# Editing a Helical Minibinder Against a SUKH-4 Immunity Protein

A tyrosine, with a histidine close by on the same strand, marked the site: a surface of strands and bordering loops on a SUKH-4 immunity protein from Streptomyces. A 69-residue minibinder lay across it with two helices.

The target: MILELLPEVGVATLRLGMSADDAVGAARELGFAPSDPDYGDAPGQVLCEHAESQTEFNLGFTKGALTDIHVYRFRVEDADVAVVLDGFDVFRTPSEELLERLEERGHTVEQNDDGVDTLPDLRVILSNESSFDYPMDEEGDPIYFDYALVTSVDFRGPRGD

The starting binder: EEEEEKEIIIKILRELYRIASEIMDDLEDILEEIKDDEEEEEEIKELLNFALWLKIFLSMMIHYFRRQQ

Predicted structure:
Amino acid sequence: MILELLPEVGVATLRLGMSADDAVGAARELGFAPSDPDYGDAPGQVLCEHAESQTEFNLGFTKGALTDIHVYRFRVEDADVAVVLDGFDVFRTPSEELLERLEERGHTVEQNDDGVDTLPDLRVILSNESSFDYPMDEEGDPIYFDYALVTSVDFRGPRGD
Amino acid sequence: EEEEEKEIIIKILRELYRIASEIMDDLEDILEEIKDDEEEEEEIKELLNFALWLKIFLSMMIHYFRRQQ
Repeated sequence: MILELLPEVGVATLRLGMSADDAVGAARELGFAPSDPDYGDAPGQVLCEHAESQTEFNLGFTKGALTDIHVYRFRVEDADVAVVLDGFDVFRTPSEELLERLEERGHTVEQNDDGVDTLPDLRVILSNESSFDYPMDEEGDPIYFDYALVTSVDFRGPRGD
Repeated sequence: EEEEEKEIIIKILRELYRIASEIMDDLEDILEEIKDDEEEEEEIKELLNFALWLKIFLSMMIHYFRRQQ
């Protein structure tokens, strides 16, 4: 299964702007189930999990419209799941290599004050600090990103100018 | 008992996420009303940015507490 991060559009069949019912419906078609199926009429967020791979979506809503799609890395290393950005396997490419590749493609890479990597031209955020169950190097540092966000919000890095 | 505390914490984090989204929506409405004031516009954008990062943190915390054994 390929889950393509589509900047300013969505993830896979999920689209920014969807209602909660539509977004959860699209997630269910991908094999993700909401952790609380009684999420109500106006949820702020709905967490959906793909049980086989343990990949997760956290679907963030504002005024009933999907504005944030948080994606959490699978915990089954041989899972038939790939999260792809601009042709790169986000969760299986070492994080430093991925950032170099994205810069070579002309994307802007910035870090916030906490060291989280941002792609402001894409409204995408990548992190490798959201969990401690993922592959780590000899020093105990994460090898891969374990989190990606696609948002409709126009954010800016910590740059004051 | 520990499991129940995690569920309570997760519920609180979910509610904080919802409140943060409502604040962002209100700030966006304000931003639309004050479009012609560059100084106030920049201040609201900074608050929007802060609120977004808060939502990112809350999402990571929800994820963390769900996966903790």

Every structure and outcome here came from computer prediction, and none from an experiment. Each variant was made from the best design so far, called the parent, and compared with it. All edits were in the binder.

## 1. Y17N, W53I and I56W

With Y17N, W53I and I56W, the variant scored far below the parent. It had no reliable pose, so only the old contacts could be read. Binder Tyr17 had rested on the target's Gly44, Gln45 and Gly60, while Trp53 and Ile56 had covered a largely hydrophobic patch including the target's Val116, Ile125 and Leu149. Reshaping both areas probably spoiled the fit.

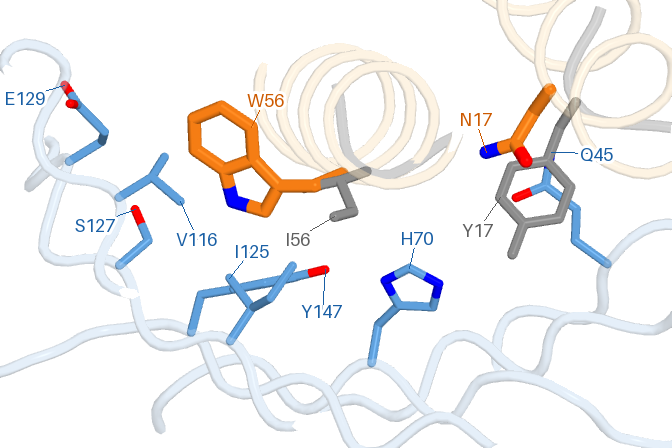
I56W and Y17N near the target's Gln45, His70, Ile125 and Tyr147, with old side chains gray, new ones orange and target residues blue. Only one of the repeated predictions is pictured each time, with dashes for its possible hydrogen bonds; only those that persist from model to model count as bonds in the text.

## 2. D25H and S59D

D25H and S59D were predicted to be tolerated, scoring about level with the parent. Binder Asp59 kept the serine's hydrogen bonds to the target's Asn58, His70 and Tyr72 and also reached Gln45. Binder His25 still touched the target's Lys63, but the salt bridge was gone. Gain and loss may have cancelled, and the parent stayed.

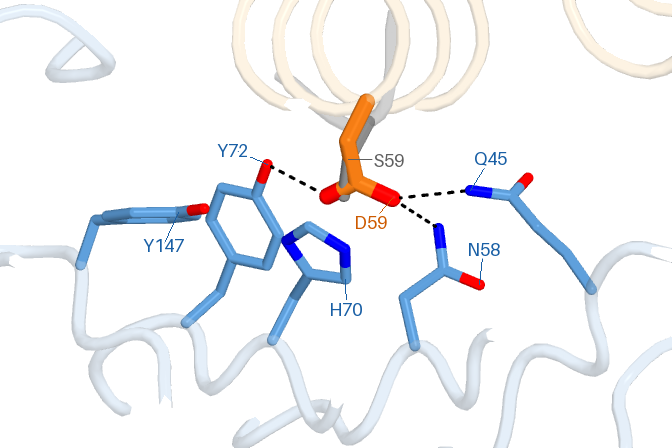
S59D among the target's Gln45, Asn58, His70 and Tyr72.

## 3. D29L and S59Q

The modelled interaction got weaker with D29L and S59Q. Binder Asp29 had formed a salt bridge with the target's Lys63, which leucine only grazed. On the second helix, the longer Gln59 still hydrogen-bonded to the target's Asn58 and Tyr72, but no longer to His70. Either loss could have been responsible.

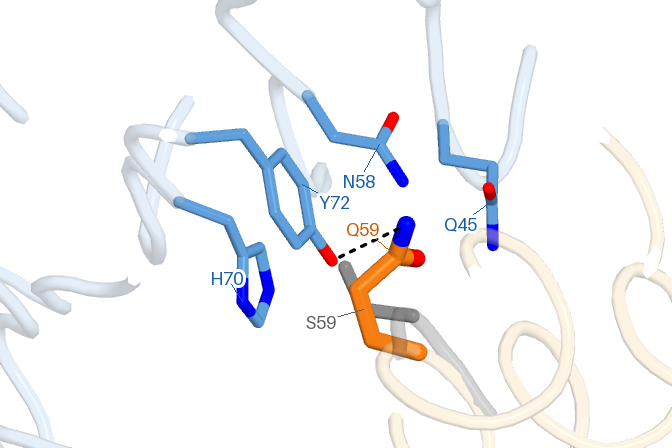
S59Q beside the target's Asn58, His70 and Tyr72.

## 4. N49L, S59H and I62S

N49L, S59H and I62S made a much poorer predicted binder. No dependable pose emerged. Binder Asn49 and Ile62 had hardly met the target, whereas Ser59 had been hydrogen-bonded among the target's Asn58, His70 and Tyr72. A ring crowding that polar spot was a plausible cause, though it was not tested alone.

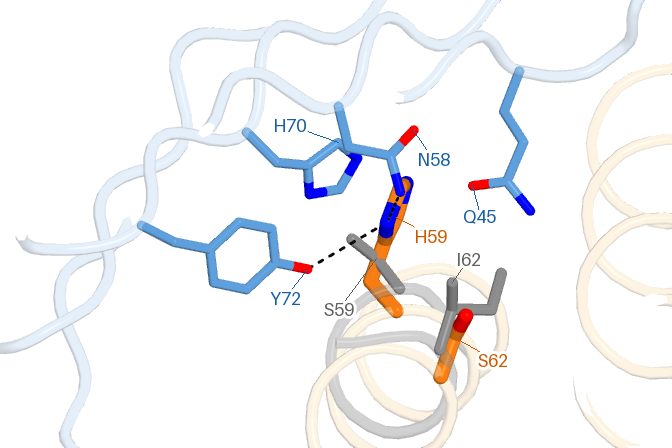
S59H and I62S with the target's Gln45, Asn58, His70 and Tyr72.

## 5. D29A and S59N

The variant carrying D29A and S59N scored below the parent. Binder Ala29 gave up the salt bridge to the target's Lys63, and Asn59 kept hydrogen bonds to the target's His70 and Tyr72 but not Asn58. As in variant 3, an amide at 59 came with a lost charge at 29, so their effects could not be separated.

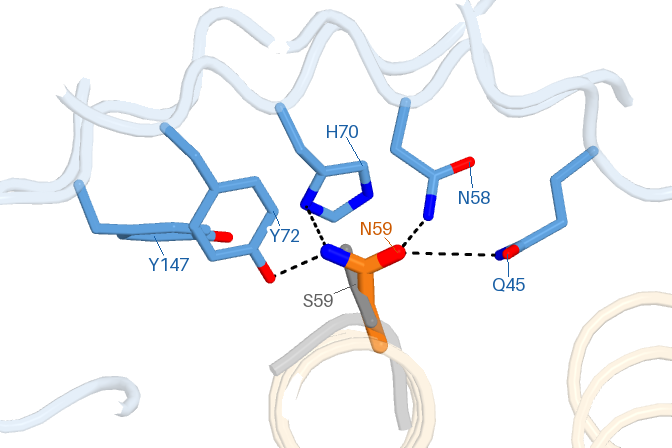
S59N next to the target's Asn58, His70 and Tyr72.

## 6. R18Q, I56L and M60F

Together, R18Q, I56L and M60F were predicted to be severely damaging. Binder Gln18 touched the target's Gly44 as arginine had. Binder Leu56, however, traded the target's Leu149 for Ile125, and Phe60 left Ser130 and Tyr147 to lean on Glu129. Though still hydrophobic, these side chains had new shapes, which may have seated the second helix less well.

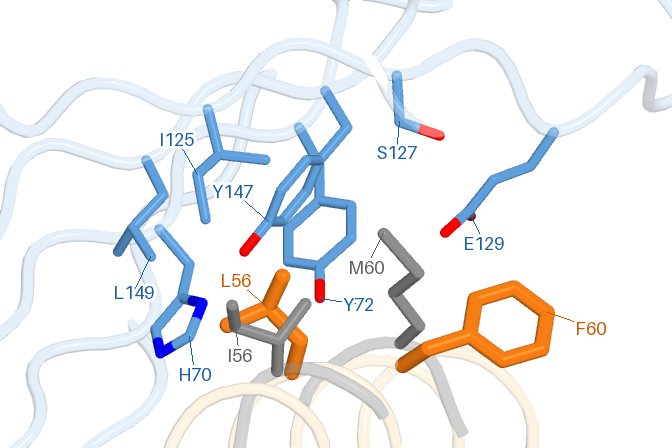
I56L and M60F facing the target's Ile125, Glu129, Tyr147 and Leu149.

## 7. R18K and Y64W

R18K and Y64W left the modelled interaction about unchanged. Binder Lys18 stayed against the target's Gly44 and added a hydrogen bond to the backbone of Ala42. Binder Trp64 lay on the target's Phe132, as tyrosine had. These loop contacts seemed to accept similar chemistry without rewarding it, and the edits were not kept.

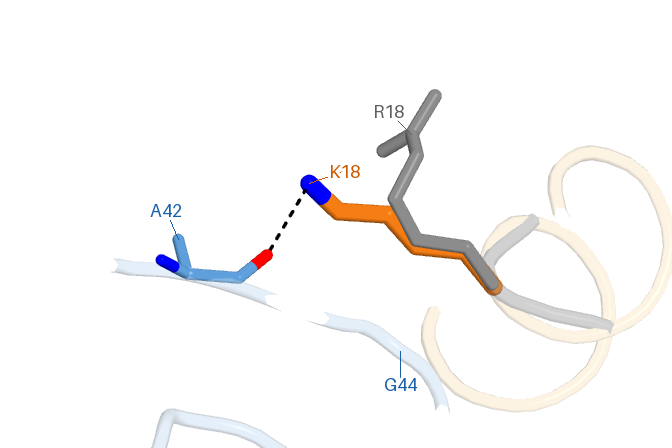
R18K by the target's Ala42 and Gly44.

## 8. Y17E and K55R

Y17E with K55R scored far below the parent. Binder Glu17 hydrogen-bonded to the target's Gln45 and Asn58 but lost the tyrosine's contacts with Gly44, Gly60 and His70. Binder Arg55 kept the salt bridge to the target's Asp68 and added hydrogen bonds to Thr62, Thr67 and the Phe61 backbone. The new polar contacts apparently could not replace a ring lying over glycines.

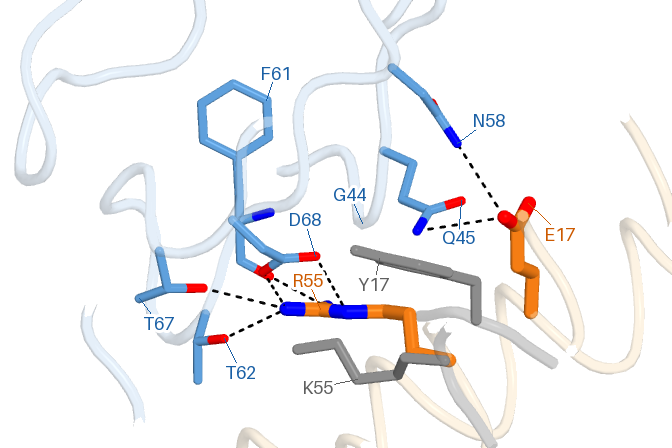
K55R and Y17E near the target's Gln45, Asn58, Thr62 and Asp68.

## 9. Y17F and R18D

Y17F and R18D gave a better predicted binder. Binder Phe17 lacked the hydroxyl that had hydrogen-bonded to the target's His70, yet its ring sat against Gln45, Gly60 and His70, suggesting that the ring mattered more. Binder Asp18 hydrogen-bonded to the target's Gln45, where arginine had only rested on Gly44. Binder Arg14 also gained a backbone hydrogen bond to that glutamine, although Asp25 lost its salt bridge. Both edits passed into the new parent.

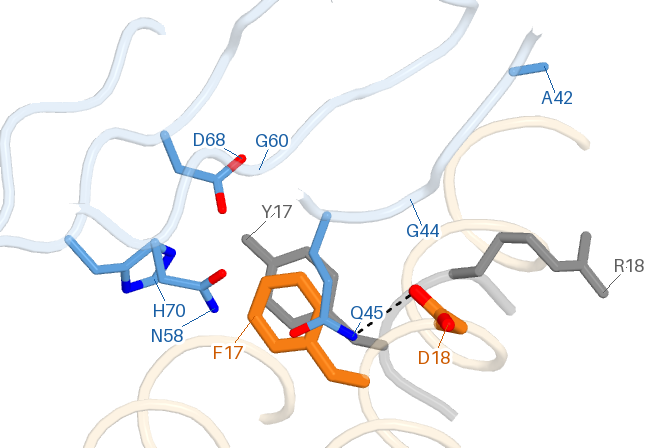
Y17F and R18D with the target's Gly44, Gln45, Gly60 and His70.

## 10. R14W and R67V

R14W and R67V weakened the modelled interaction. Binder Trp14 lay against the target's Gln45, Leu47 and Asn58 without the arginine's hydrogen bonds. Binder Arg67 had formed a salt bridge with the target's Glu56 and hydrogen bonds to Tyr134 and nearby backbone, while valine merely touched Arg75. Relieving the like-charge approach to that target arginine seemingly did not repay the lost polar contacts.

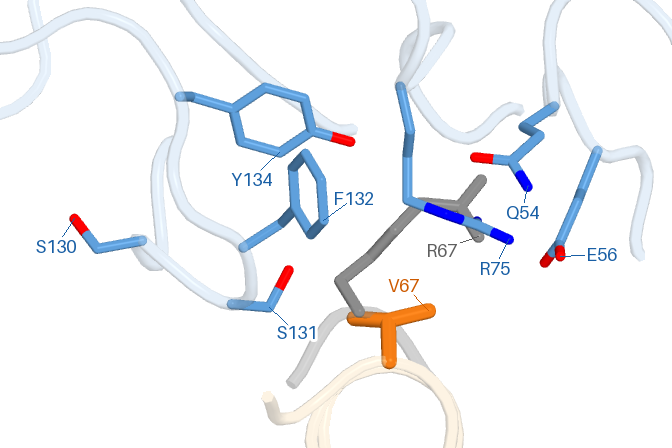
R67V near the target's Gln54, Glu56, Arg75 and Tyr134.

## 11. E46S, N49A and M60R

With E46S, N49A and M60R, the variant scored above the parent. Binder Arg60 kept the methionine's packing on the target's Val116 and Tyr147, while adding a hydrogen bond to Ser127 and a salt bridge to Glu129. A long stem with a charged tip plausibly suited this boundary between hydrophobic and polar surface. Binder Ala49 exchanged a backbone hydrogen bond for packing on the target's Phe155, and Ser46 drew back from Pro158. The credit could not be divided, and all three edits were carried forward.

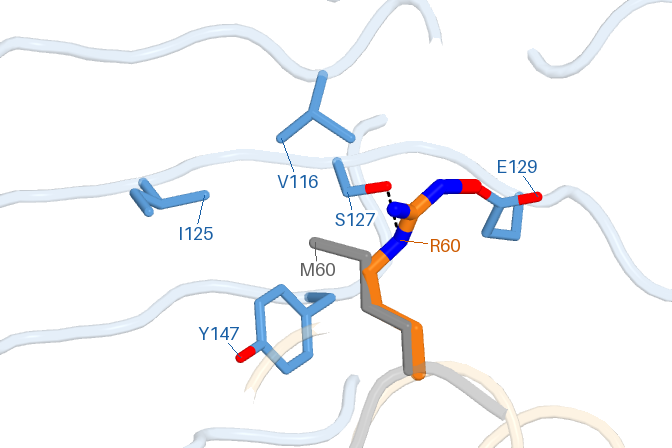
M60R among the target's Val116, Ser127, Glu129 and Tyr147.

## 12. R67F and Q69R

R67F and Q69R were predicted to be damaging. Binder Phe67 rested on the target's Glu56 and Arg75 but could supply neither the salt bridge nor the side-chain hydrogen bonds of arginine. In the binder's tail, Arg69 left the target's Arg75 and just brushed Phe132 and Asp133. Bulk alone seemed insufficient at position 67.

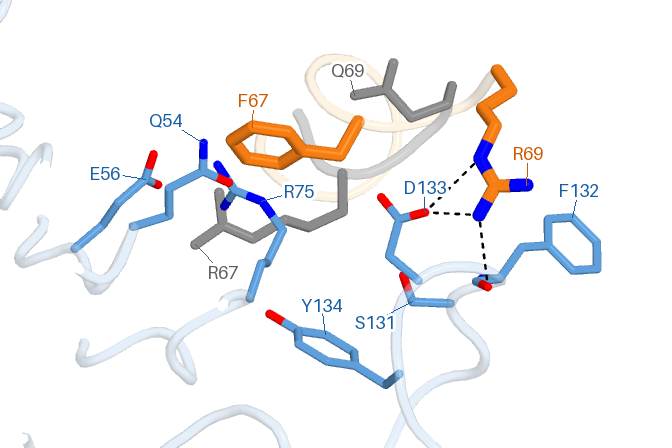
R67F and Q69R by the target's Glu56, Arg75, Phe132 and Asp133.

## 13. R14L, D18S and L52P

The modelled interaction got much weaker with R14L, D18S and L52P. Binder positions 14 and 18 both stopped hydrogen-bonding to the target's Gln45. Binder Leu52 had spanned the target's Asp68, Thr151, Val153 and Phe155, whereas proline reached only Val153. Proline also tends to distort a helix, which might explain why binder Arg60 lost its salt bridge further along.

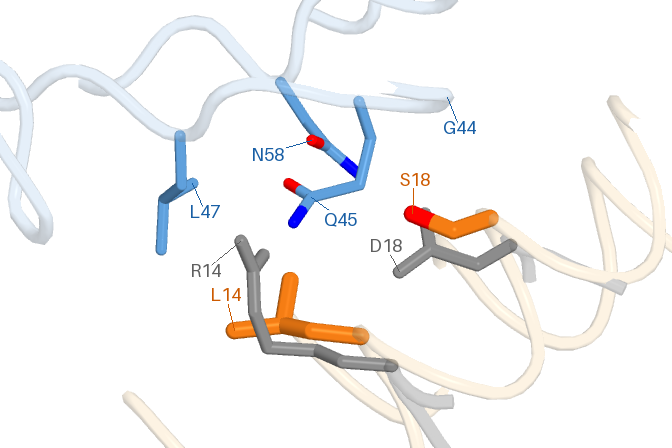
R14L and D18S near the target's Gly44, Gln45 and Leu47.

## 14. F17V, E28S and S46R

F17V, E28S and S46R produced a poorer predicted binder. Binder Val17 touched the target's Gln45 but fell short of Gly60 and His70, and Arg14 lost its hold on that glutamine. Binder Ser28 still met the target's Lys63, and Arg46 settled on Pro158. The missing ring was the likeliest cause, in keeping with variants 1 and 8.

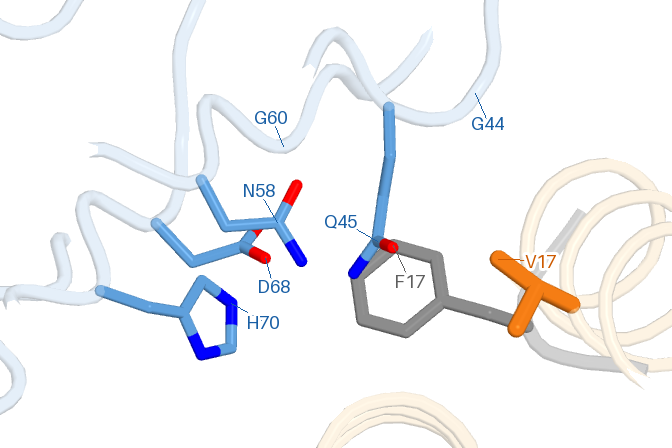
F17V facing the target's Gln45, Gly60 and His70.

## 15. A49F, W53S and R60T

A49F, W53S and R60T put the variant far below the parent, and the pose shifted. Binder Trp53 had covered the target's Asn112, Val116, Thr118, Ile125 and Phe155, while serine made no lasting contact. Binder Thr60 abandoned the target's Glu129 for Tyr72. Binder Phe49 reached the target's Thr118 and Phe155, but apparently could not stand in for the larger side chains removed.

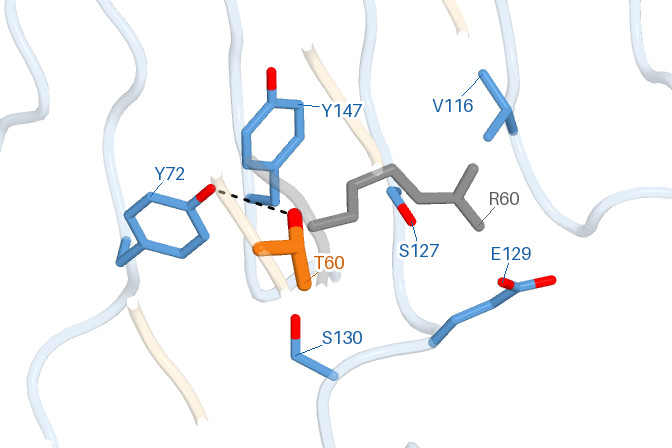
R60T with the target's Tyr72, Ser127, Glu129 and Tyr147.

## 16. I56R and Q68V

I56R with Q68V was a poorer predicted binder than the parent. Binder position 68 hardly touched the target either way. Binder Arg56 kept the isoleucine's contacts with the target's Ile125, Tyr147 and Leu149 and even gained a salt bridge to Glu129. Those contacts did not explain the decline, though placing a charge on hydrophobic surface may have carried a cost.

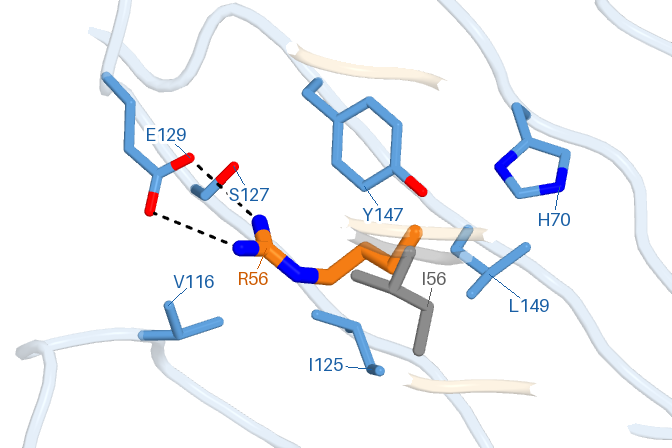
I56R over the target's Ile125, Glu129, Tyr147 and Leu149.

## 17. E32Q, A49K and L52K

After E32Q, A49K and L52K, the modelled interaction was weaker. Binder Gln32 lost the salt bridge to the target's Lys63. Binder Lys52 paired with the target's Asp68, and Lys49 hydrogen-bonded to the Arg156 backbone, but both gave up packing on Phe155. That target ring probably preferred nonpolar neighbours.

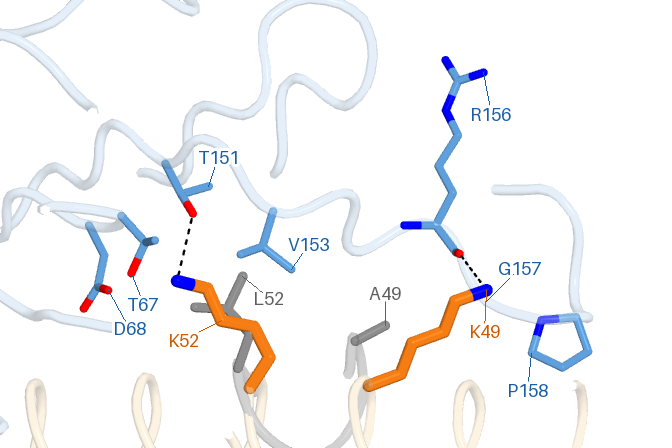
L52K and A49K near the target's Asp68, Thr151, Val153 and Arg156.

## 18. D18N, K55R and Y64N

D18N, K55R and Y64N scored below the parent. Binder Asn18 lost the hydrogen bond to the target's Gln45, while Asn64 gained one to Glu129. Binder Arg55 again reached past the target's Asp68 to Gly60, Phe61 and Thr62, and Phe17 came away from that glycine. The longer side chain may have competed with the binder's own first helix for space.

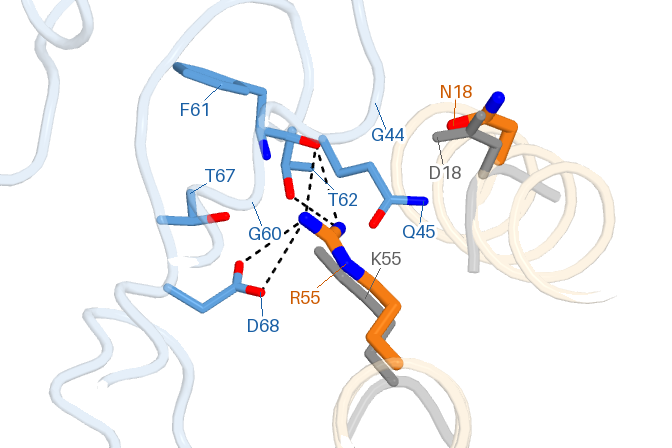
K55R and D18N with the target's Gln45, Gly60, Thr62 and Asp68.

## 19. H63D and R67H

H63D and R67H were predicted to be damaging. Binder His63 had nestled against the target's Tyr72, Tyr134 and Asp146. Aspartate kept Tyr72 and formed a salt bridge with the target's Arg75, but sat near the like charge of Glu56. Binder His67 hydrogen-bonded to the target's Glu56 and Arg75 while losing the salt bridge and Tyr134. This mixed-charge corner seemed better served by the original pair.

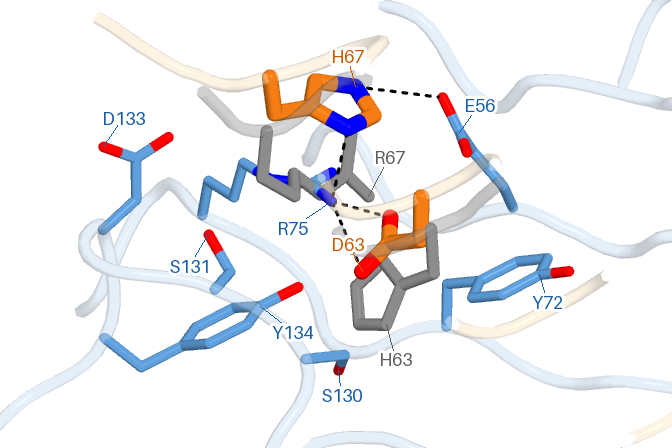
R67H and H63D among the target's Glu56, Tyr72, Arg75 and Tyr134.

## What the target wanted

The best design was variant 11, carrying Y17F, R18D, E46S, N49A and M60R. It was a far better predicted binder than the start, with a confidently modelled interface.

Its sequence: EEEEEKEIIIKILRELFDIASEIMDDLEDILEEIKDDEEEEEEIKSLLAFALWLKIFLSRMIHYFRRQQ

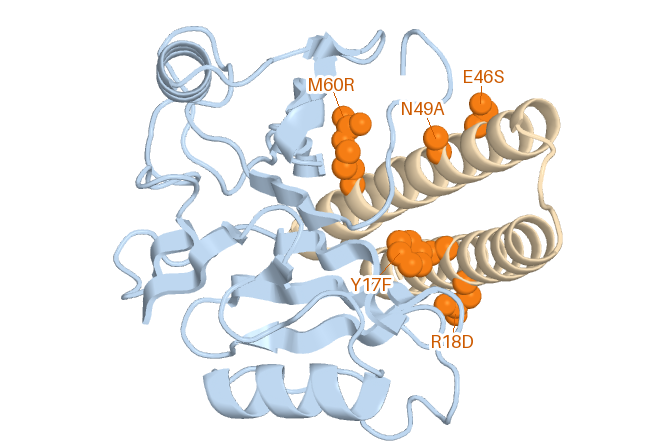
The final complex, with the target pale blue, the binder pale orange and side chains that differ from the start as orange spheres.

Because edits always came in groups, preferences at single positions remained inferences. On the binder's first helix, the predictions favored an aromatic ring at 17 over the target's Gly60 and His70, with Arg14 and Asp18 hydrogen-bonding to the target's Gln45. Acidic binder residues at 29 and 32 complemented the target's Lys63.

On the second helix, they favored binder Ala49, Leu52, Trp53 and Ile56 across the hydrophobic surface formed by the target's Val116, Ile125, Leu149, Val153 and Phe155. Binder Lys55 answered the target's Asp68, and Arg60 reached its Glu129. Binder position 59 suited a short hydrogen-bonding side chain, serine or aspartate, beside the target's His70 and Tyr72. Binder His63 and Arg67 held the corner around the target's Glu56 and Tyr134.

The predictions argued against removing the binder's rings at 17 or 53, putting charge at 52 or 56, placing proline within the helix, enlarging 55 or 59 much, or replacing Arg67. New polar contacts tended to accompany improvement only where the hydrophobic packing around them was preserved.